# Reading a minibinder interface on a DUF6491 protein

The surface this binder covers on its target, a DUF6491 family protein from Paraglaciecola, combines strands, loops and a bit of helix, with charged side chains scattered among hydrophobic ones. All structures and binding outcomes here come from computation, not experiment.

Target: MNILKVTSVSVGVLILTSCSSLGVNLPSHDELLRMETEQDGRACVRQRSIRGYGSLDDDVISISSSGKKRYYLATTFMNCNSLLTSFKAGFKGDFFEVCGGRNDKIITSDEACPIKSIFEFENREAAFAAYERVEKTRDDLRADAKKEQEEKEKTLKNSAD

Starting 81-residue binder: GNELFVNVNLDDDGEEVTVVVIPDEDDGGESFEAKIEHRKGDDYEEYIATTLDEVEEALEEFFEDEDDVEDTLKIVKELLQ

In silico complex, binder last:
């Protein structure tokens, strides 16, 4: 009398369907930007050279500059949700600069967001091309993770038959 | 240095307000000087302020929305800490 196999399959299916955390282990924007640019994320931008900024995601900020390097991407240690809804930001650093890897901060009216990394680019086109490749990589990895989950579910179903 | 920056991008026109805050080192940062700069195309204006009330007054010249003034002041206060 071999009852154990049937009960295990039912439990396995429920666990798989509740795995809403699919893709929770995707590489971060910061990690992929380091790989894409081959930079260590310690670039600095002079505060007085900052001419504007935009929010690309809740942990990624673009910074335009009048300096020799015209564009930067900054990552934060954790999500700064106010960055998506605010066009007002303070840049707190030292030595007239804001740098990655130094615990400098981007400040909104709602929160202070510690900067993890800053990446430098010759221009806007280069910065956005790098960011788009990062987003494509994350999308591809997410799609691969969904395929793997679907194949596991199919295999479990076939085994139960 | 303790040169502190706020950059505020306003919608649609390339309009920009910048606040540069320099705490006075002689009194432990209790006093400060702020330069409030407004750019719109080729037009440029600036104010010098030494109190938060003067900073607010300058921001009210450039912002129509009181919420924008309040939000900017919060950032300036946080920078001064």
């Amino acid at each position: 009398m071999n009852i154990l196999k049937v009960t295990s399959v039912s439990v396995g299916v429920l666990i798989l369907t509740s795995c809403s955390s699919l893709g929770v282990n995707l590489p971060s924007h910061d990690e992929l930007l380091r790989m894409e640019t081959e930079q260590d994320g310690r670039a600095c931008v002079r505060q007085r050279s900052i001419r504007g900024y935009g929010s690309l995601d809740d942990d990624v900020i673009s910074i335009s500059s009048s300096g020799k390097k015209r564009y930067y991407l900054a990552t934060t240690f954790m999500n700064c949700n106010s960055l998506l809804t605010s066009f007002k930001a303070g840049f707190k650093g030292d030595f007239f600069e804001v740098c990655g890897g130094r615990n400098d901060k981007i400040i909104t009216s709602d929160e202070a967001c510690p900067i993890k990394s800053i990446f430098e680019f010759e221009n806007r086109e280069a910065a956005f091309a790098a960011y788009e490749r990062v987003e494509k990589t994350r999308d591809d990895l997410r799609a691969d993770a969904k395929k793997e989950q679907e194949e596991k579910e199919k295999t479990l179903k076939n085994s139960a038959d | 240095g303790n040169e502190l920056f706020v950059n505020v991008n306003l919608d649609d026109d390339g309009e920009e307000v910048t606040v540069v805050v320099i705490p006075d080192e002689d009194d432990g940062g209790e006093s400060f000087e702020a330069k409030i700069e407004h750019r719109k195309g080729d037009d440029y204006e600036e104010y010098i302020a030494t109190t938060l009330d003067e900073v607010e007054e300058a921001l009210e010249e450039f912002f129509e929305d009181e919420d924008d003034v309040e939000d900017t002041l919060k950032i300036v206060k946080e920078l001064l800490q």

The binder's first strand forms backbone hydrogen bonds with target F87, A89 and F91, while its second helix lies against target K88, K92 and I107 through S109. Each mutant is compared with the parent, the best design so far.

## 1. L79R and Q81M

Do L79->R and Q81->M improve affinity? Prediction: no, affinity is far poorer.

In the parent, helix residue L79 touches target K92 and I107, and the backbone of terminal Q81 hydrogen-bonds to that lysine. The mutant has no reliable pose. Arginine may repel the lysine, though neither substitution is isolated.

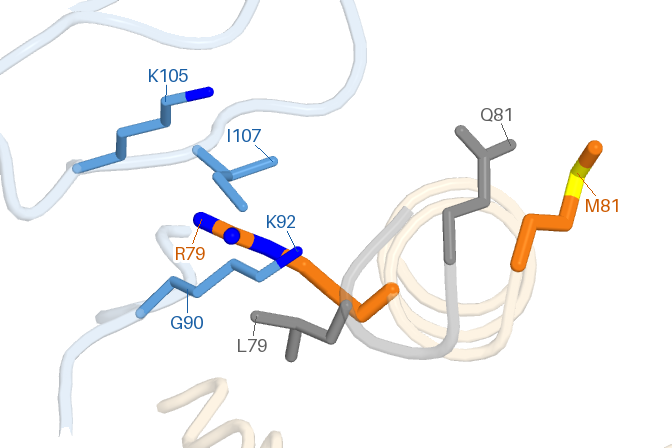
L79->R and Q81->M overlaid on the parent's pose near target K92 and I107, with old side chains gray, new ones orange and target residues blue. Each close-up shows one of several predicted models, with close polar atoms joined by dashes; the text follows the consensus of the predictions, so the two can differ.

## 2. F5Y and V6I

Does binding rise after F5->Y and V6->I? Prediction: no, it stays about flat.

On the first strand, Y5 keeps phenylalanine's contacts, reaches target I50 and hydrogen-bonds to the target's Q47 backbone. I6 settles against target G90, which valine only grazes. Extra contacts need not mean a better design.

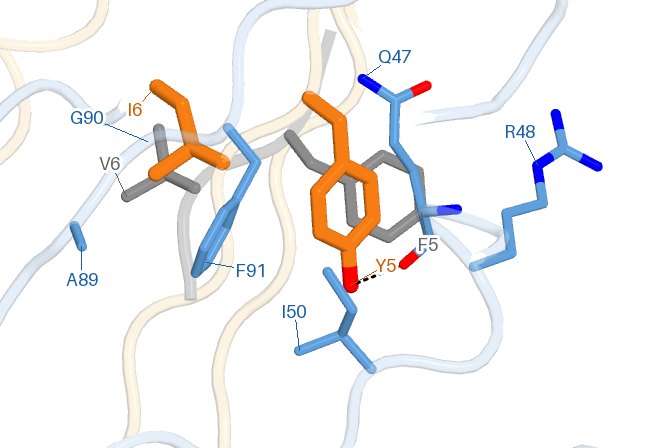
F5->Y and V6->I near target Q47, R48, I50 and G90.

## 3. K74T

True or false: K74->T boosts affinity? Prediction: false, it stays about level.

Shortening this helix side chain nearly removes its contact with target S109, suggesting that contact contributes little.

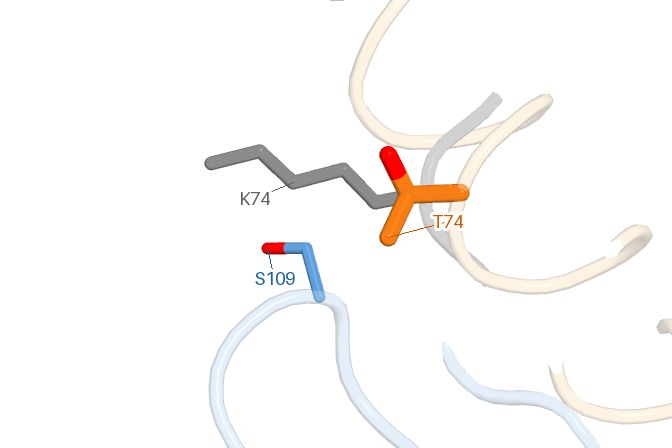
K74->T beside target S109.

## 4. V6I

Does V6->I alone improve affinity? Prediction: yes, affinity is better.

Valine only brushes target A89 and G90. Isoleucine, one carbon larger, meets target I50 and F91 and forms a backbone hydrogen bond with A89, plausibly improving the hydrophobic fit. F5->Y may have masked this benefit earlier. This mutant becomes the parent.

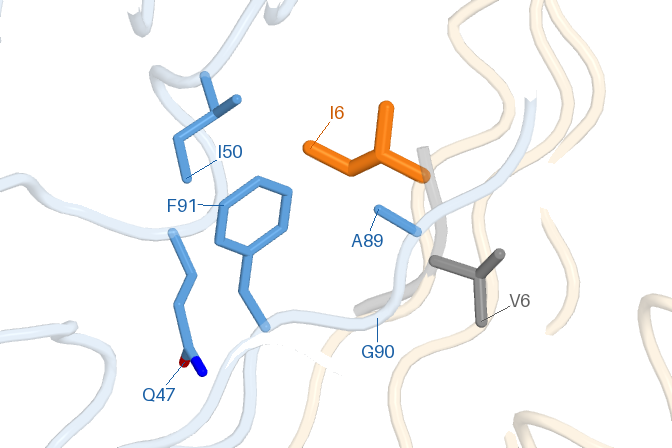
V6->I near target I50, A89 and F91.

## 5. N2L and I75Q

Does binding rise after N2->L and I75->Q? Prediction: no, it falls sharply.

The parent's N2, on the first strand, contacts target Q47 and F96, while helix residue I75 nestles among target K88, A89 and I107 through S109. No convincing pose remains. Burying a polar glutamine could be costly, but N2->L may contribute.

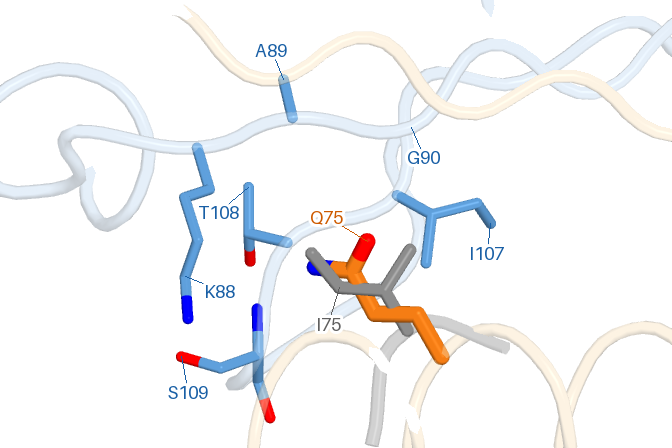
I75->Q near target K88, A89 and I107.

## 6. I75Y and L79T

True or false: I75->Y with L79->T boosts affinity? Prediction: false, it drops steeply.

Both original helix residues touch target I107, and the mutant cannot be placed confidently. Tyrosine may crowd the interface, while threonine may cover too little of it.

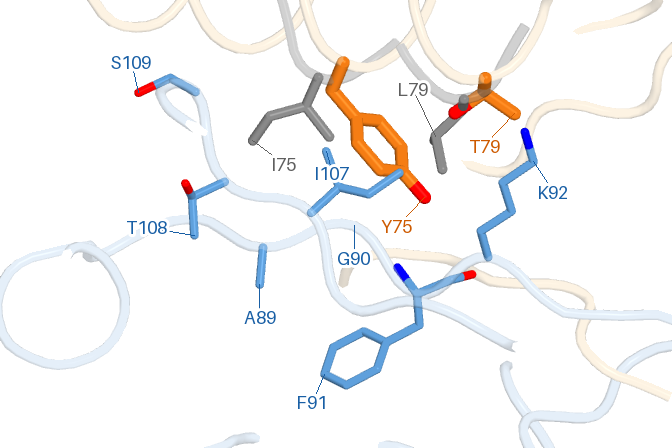
I75->Y and L79->T overlaid on the parent's pose near target A89, K92 and I107.

## 7. L4Y

Does L4->Y improve affinity? Prediction: no, affinity is poorer.

L4 touches target Q47 and pairs its backbone with target F91. Tyrosine instead leans on target K92, so the larger ring may disturb the first strand's pairing.

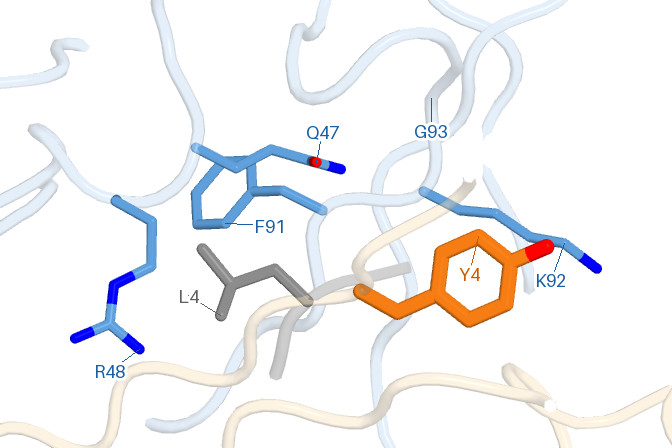
L4->Y near target Q47, F91 and K92.

## 8. I75F

Does binding rise after I75->F? Prediction: no, it falls sharply.

Replacing I75 alone leaves no dependable pose. Phenylalanine is also hydrophobic, so the site between target A89 and I107 probably needs isoleucine's compact shape, consistent with the glutamine and tyrosine mutants.

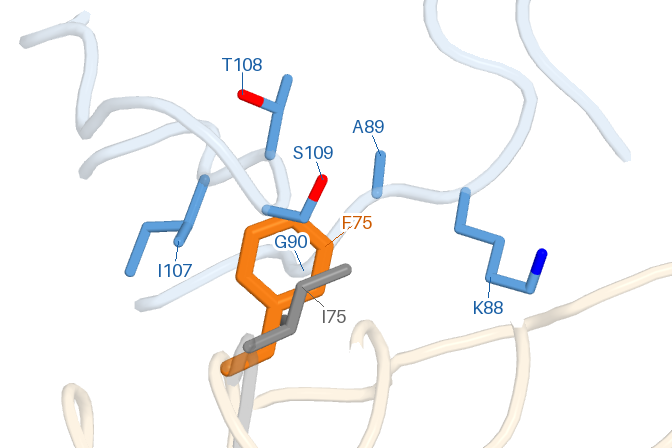
I75->F overlaid on the parent's pose near target A89 and I107.

## 9. F5W and E37D

True or false: F5->W with E37->D boosts affinity? Prediction: false, it goes down.

F5 touches target K88 in this parent, whereas W5 meets target Q47, R48 and the F91 backbone. On the third strand, shortening E37 loses its salt bridge to target R48. That may explain the decline, although tryptophan could share responsibility.

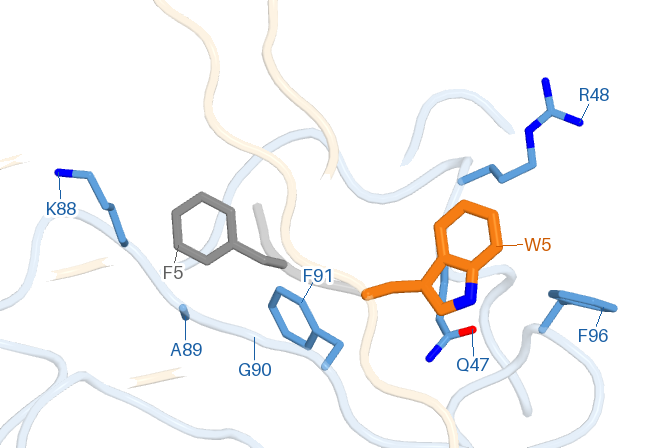
F5->W near target Q47, R48, K88 and F91.

## 10. D68Q

Does D68->Q improve affinity? Prediction: no, affinity is poorer.

Helix residue D68 forms a salt bridge with target K88. With neutral glutamine the pose becomes uncertain, suggesting that the charge helps anchor the helix.

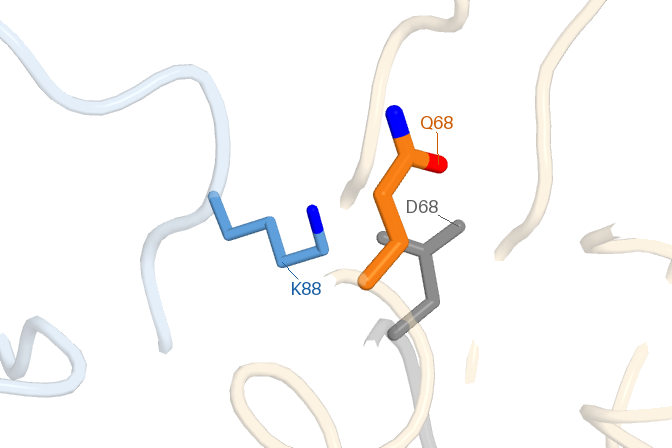
D68->Q beside target K88.

## 11. E3K and D71Y

Does binding rise after E3->K and D71->Y? Prediction: no, it falls steeply.

The parent's strand residue E3 touches target K92, and its helix residue D71 touches target K88 and S109. The mutant finds no clear pose. Losing acids beside lysines probably spoils the charge match, though the two effects cannot be separated.

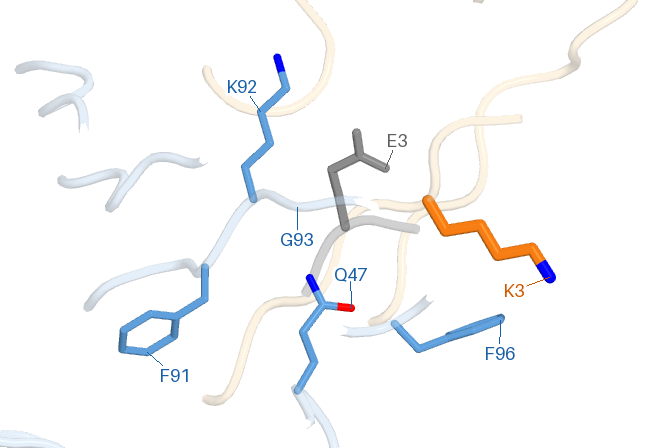
E3->K near target Q47, K92 and F96.

## 12. E37L

True or false: E37->L boosts affinity? Prediction: false, it goes down.

Leucine loses the salt bridge to target R48 and makes no lasting contact in return. Together with the aspartate mutant, this suggests the position needs both glutamate's charge and its reach.

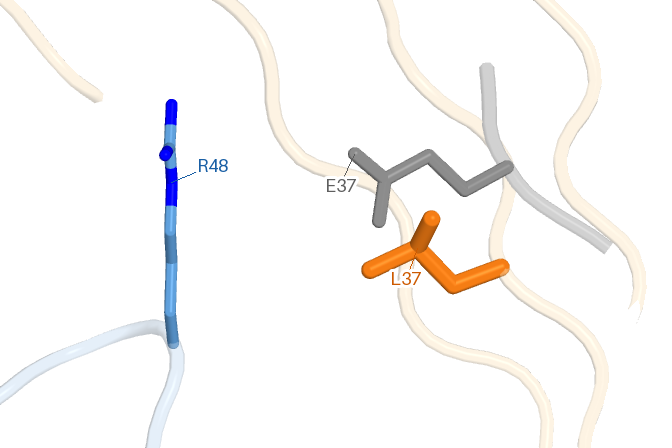
E37->L beside target R48.

## 13. N2Y and L79F

Do N2->Y and L79->F improve affinity? Prediction: yes, affinity is far better.

Y2 trades asparagine's contacts with target Q47 and F96 for target K92. F79 still touches target K92 and I107, though leucine's backbone hydrogen bond is gone. Binder E3 gains hydrogen bonds to the target backbone at G93 and D94, and binder R39 no longer sits near the like-charged target R51.

The rings may pack better along the lysine's hydrocarbon stem, but neither earns the credit alone. Both carry forward.

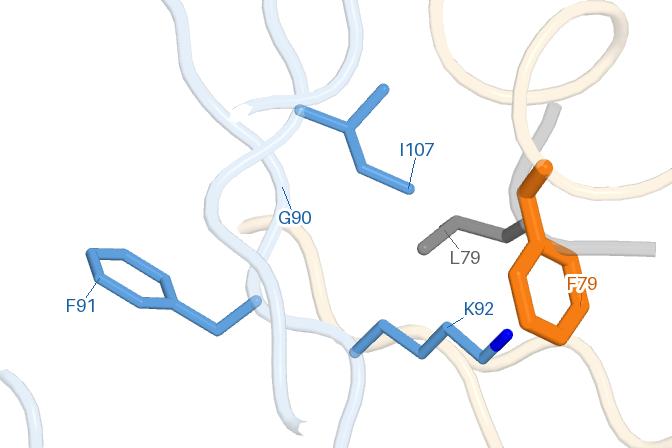
L79->F near target K92 and I107.

## 14. G1Q

Does binding rise after G1->Q? Prediction: no, it stays about flat.

Glycine skims target D94 and F95, while Q1 hydrogen-bonds through its backbone to that aspartate. A bond at a flexible chain end may be worth little, and the parent keeps glycine.

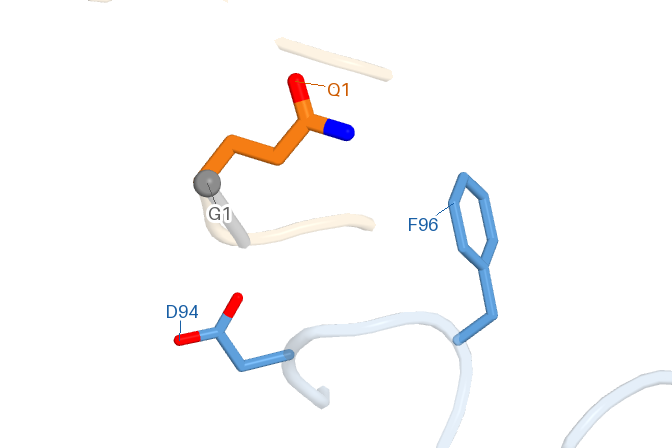
G1->Q near target D94 and F96.

## 15. V20M

True or false: V20->M boosts affinity? Prediction: true, it goes up.

From the second strand, valine hardly reaches target R48. The longer methionine rests against target R48 and F96, plausibly filling a gap. Binder N7 also gains a hydrogen bond to the target's I50 backbone, and binder E16 a salt bridge to target R51. This becomes the parent.

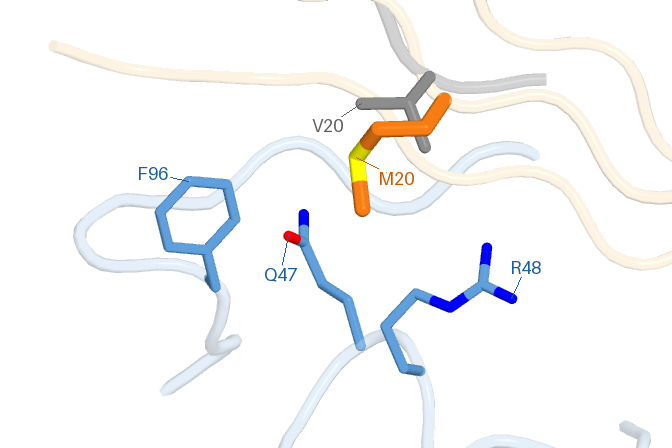
V20->M near target R48 and F96.

## 16. F5D

Does F5->D improve affinity? Prediction: no, affinity is far poorer.

Aspartate retains contact with target Q47 and the F91 backbone but lets go of R48, and binder N7 loses its bond to target I50. Even beside an arginine, a negative charge apparently cannot replace the ring's packing.

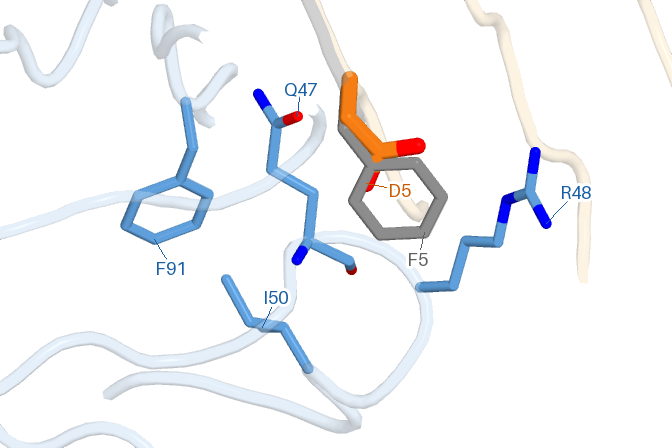
F5->D near target Q47, R48, I50 and F91.

## 17. E78I

Does binding rise after E78->I? Prediction: yes, it rises.

On the helix, glutamate touches target I107. Isoleucine keeps that contact and adds target S109, D110 and E111. It may fit more snugly while removing a negative charge near the target's acids. The substitution is kept.

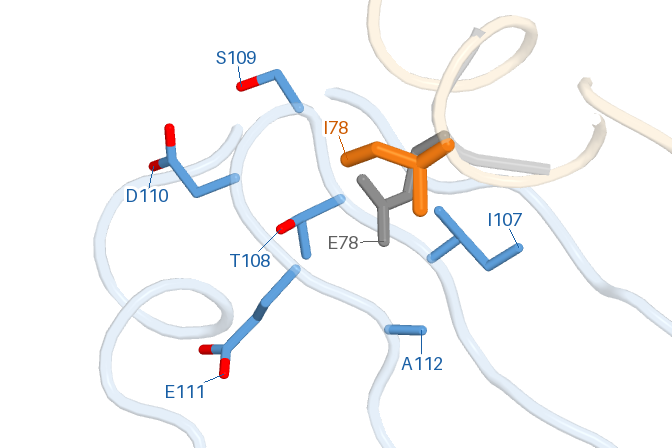
E78->I near target I107, S109, D110 and E111.

## What this target wants

Mutant 17 is the best design overall, with far better predicted binding than the start. It carries N2->Y, V6->I, V20->M, E78->I and L79->F.

Final binder: GYELFINVNLDDDGEEVTVMVIPDEDDGGESFEAKIEHRKGDDYEEYIATTLDEVEEALEEFFEDEDDVEDTLKIVKIFLQ

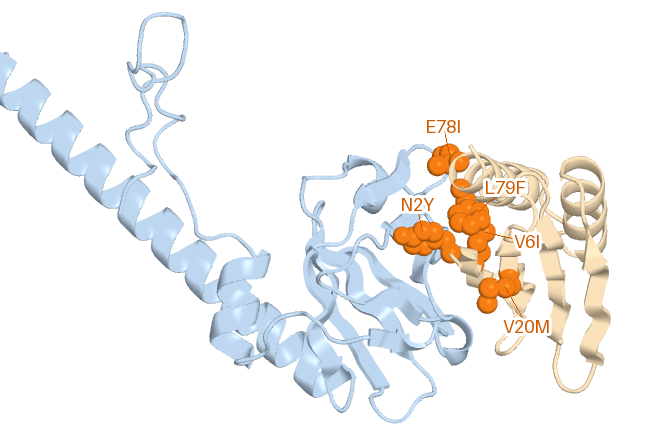
The final complex, with the target pale blue, the binder pale orange and side chains that differ from the start as orange spheres.

The predictions favor a first strand paired with the target backbone at F91 and G93, carrying leucine at 4, phenylalanine at 5 and isoleucine at 6, although I6 is not a clear contact in the final pose. Nearby, they favor long side chains that reach target R48: hydrophobic M20 and acidic E37.

On the binder's helix, they favor hydrophobic I75, I78 and F79 around target I107, with acidic D68 and D71 facing target K88. The evidence for F79 is shared with Y2, its aromatic partner against target K92, and D71 is never changed alone.

The predictions argue against bulky or polar residues at binder position 75, tyrosine at 4, aspartate at 5, and removing the acids that meet target R48 and K88.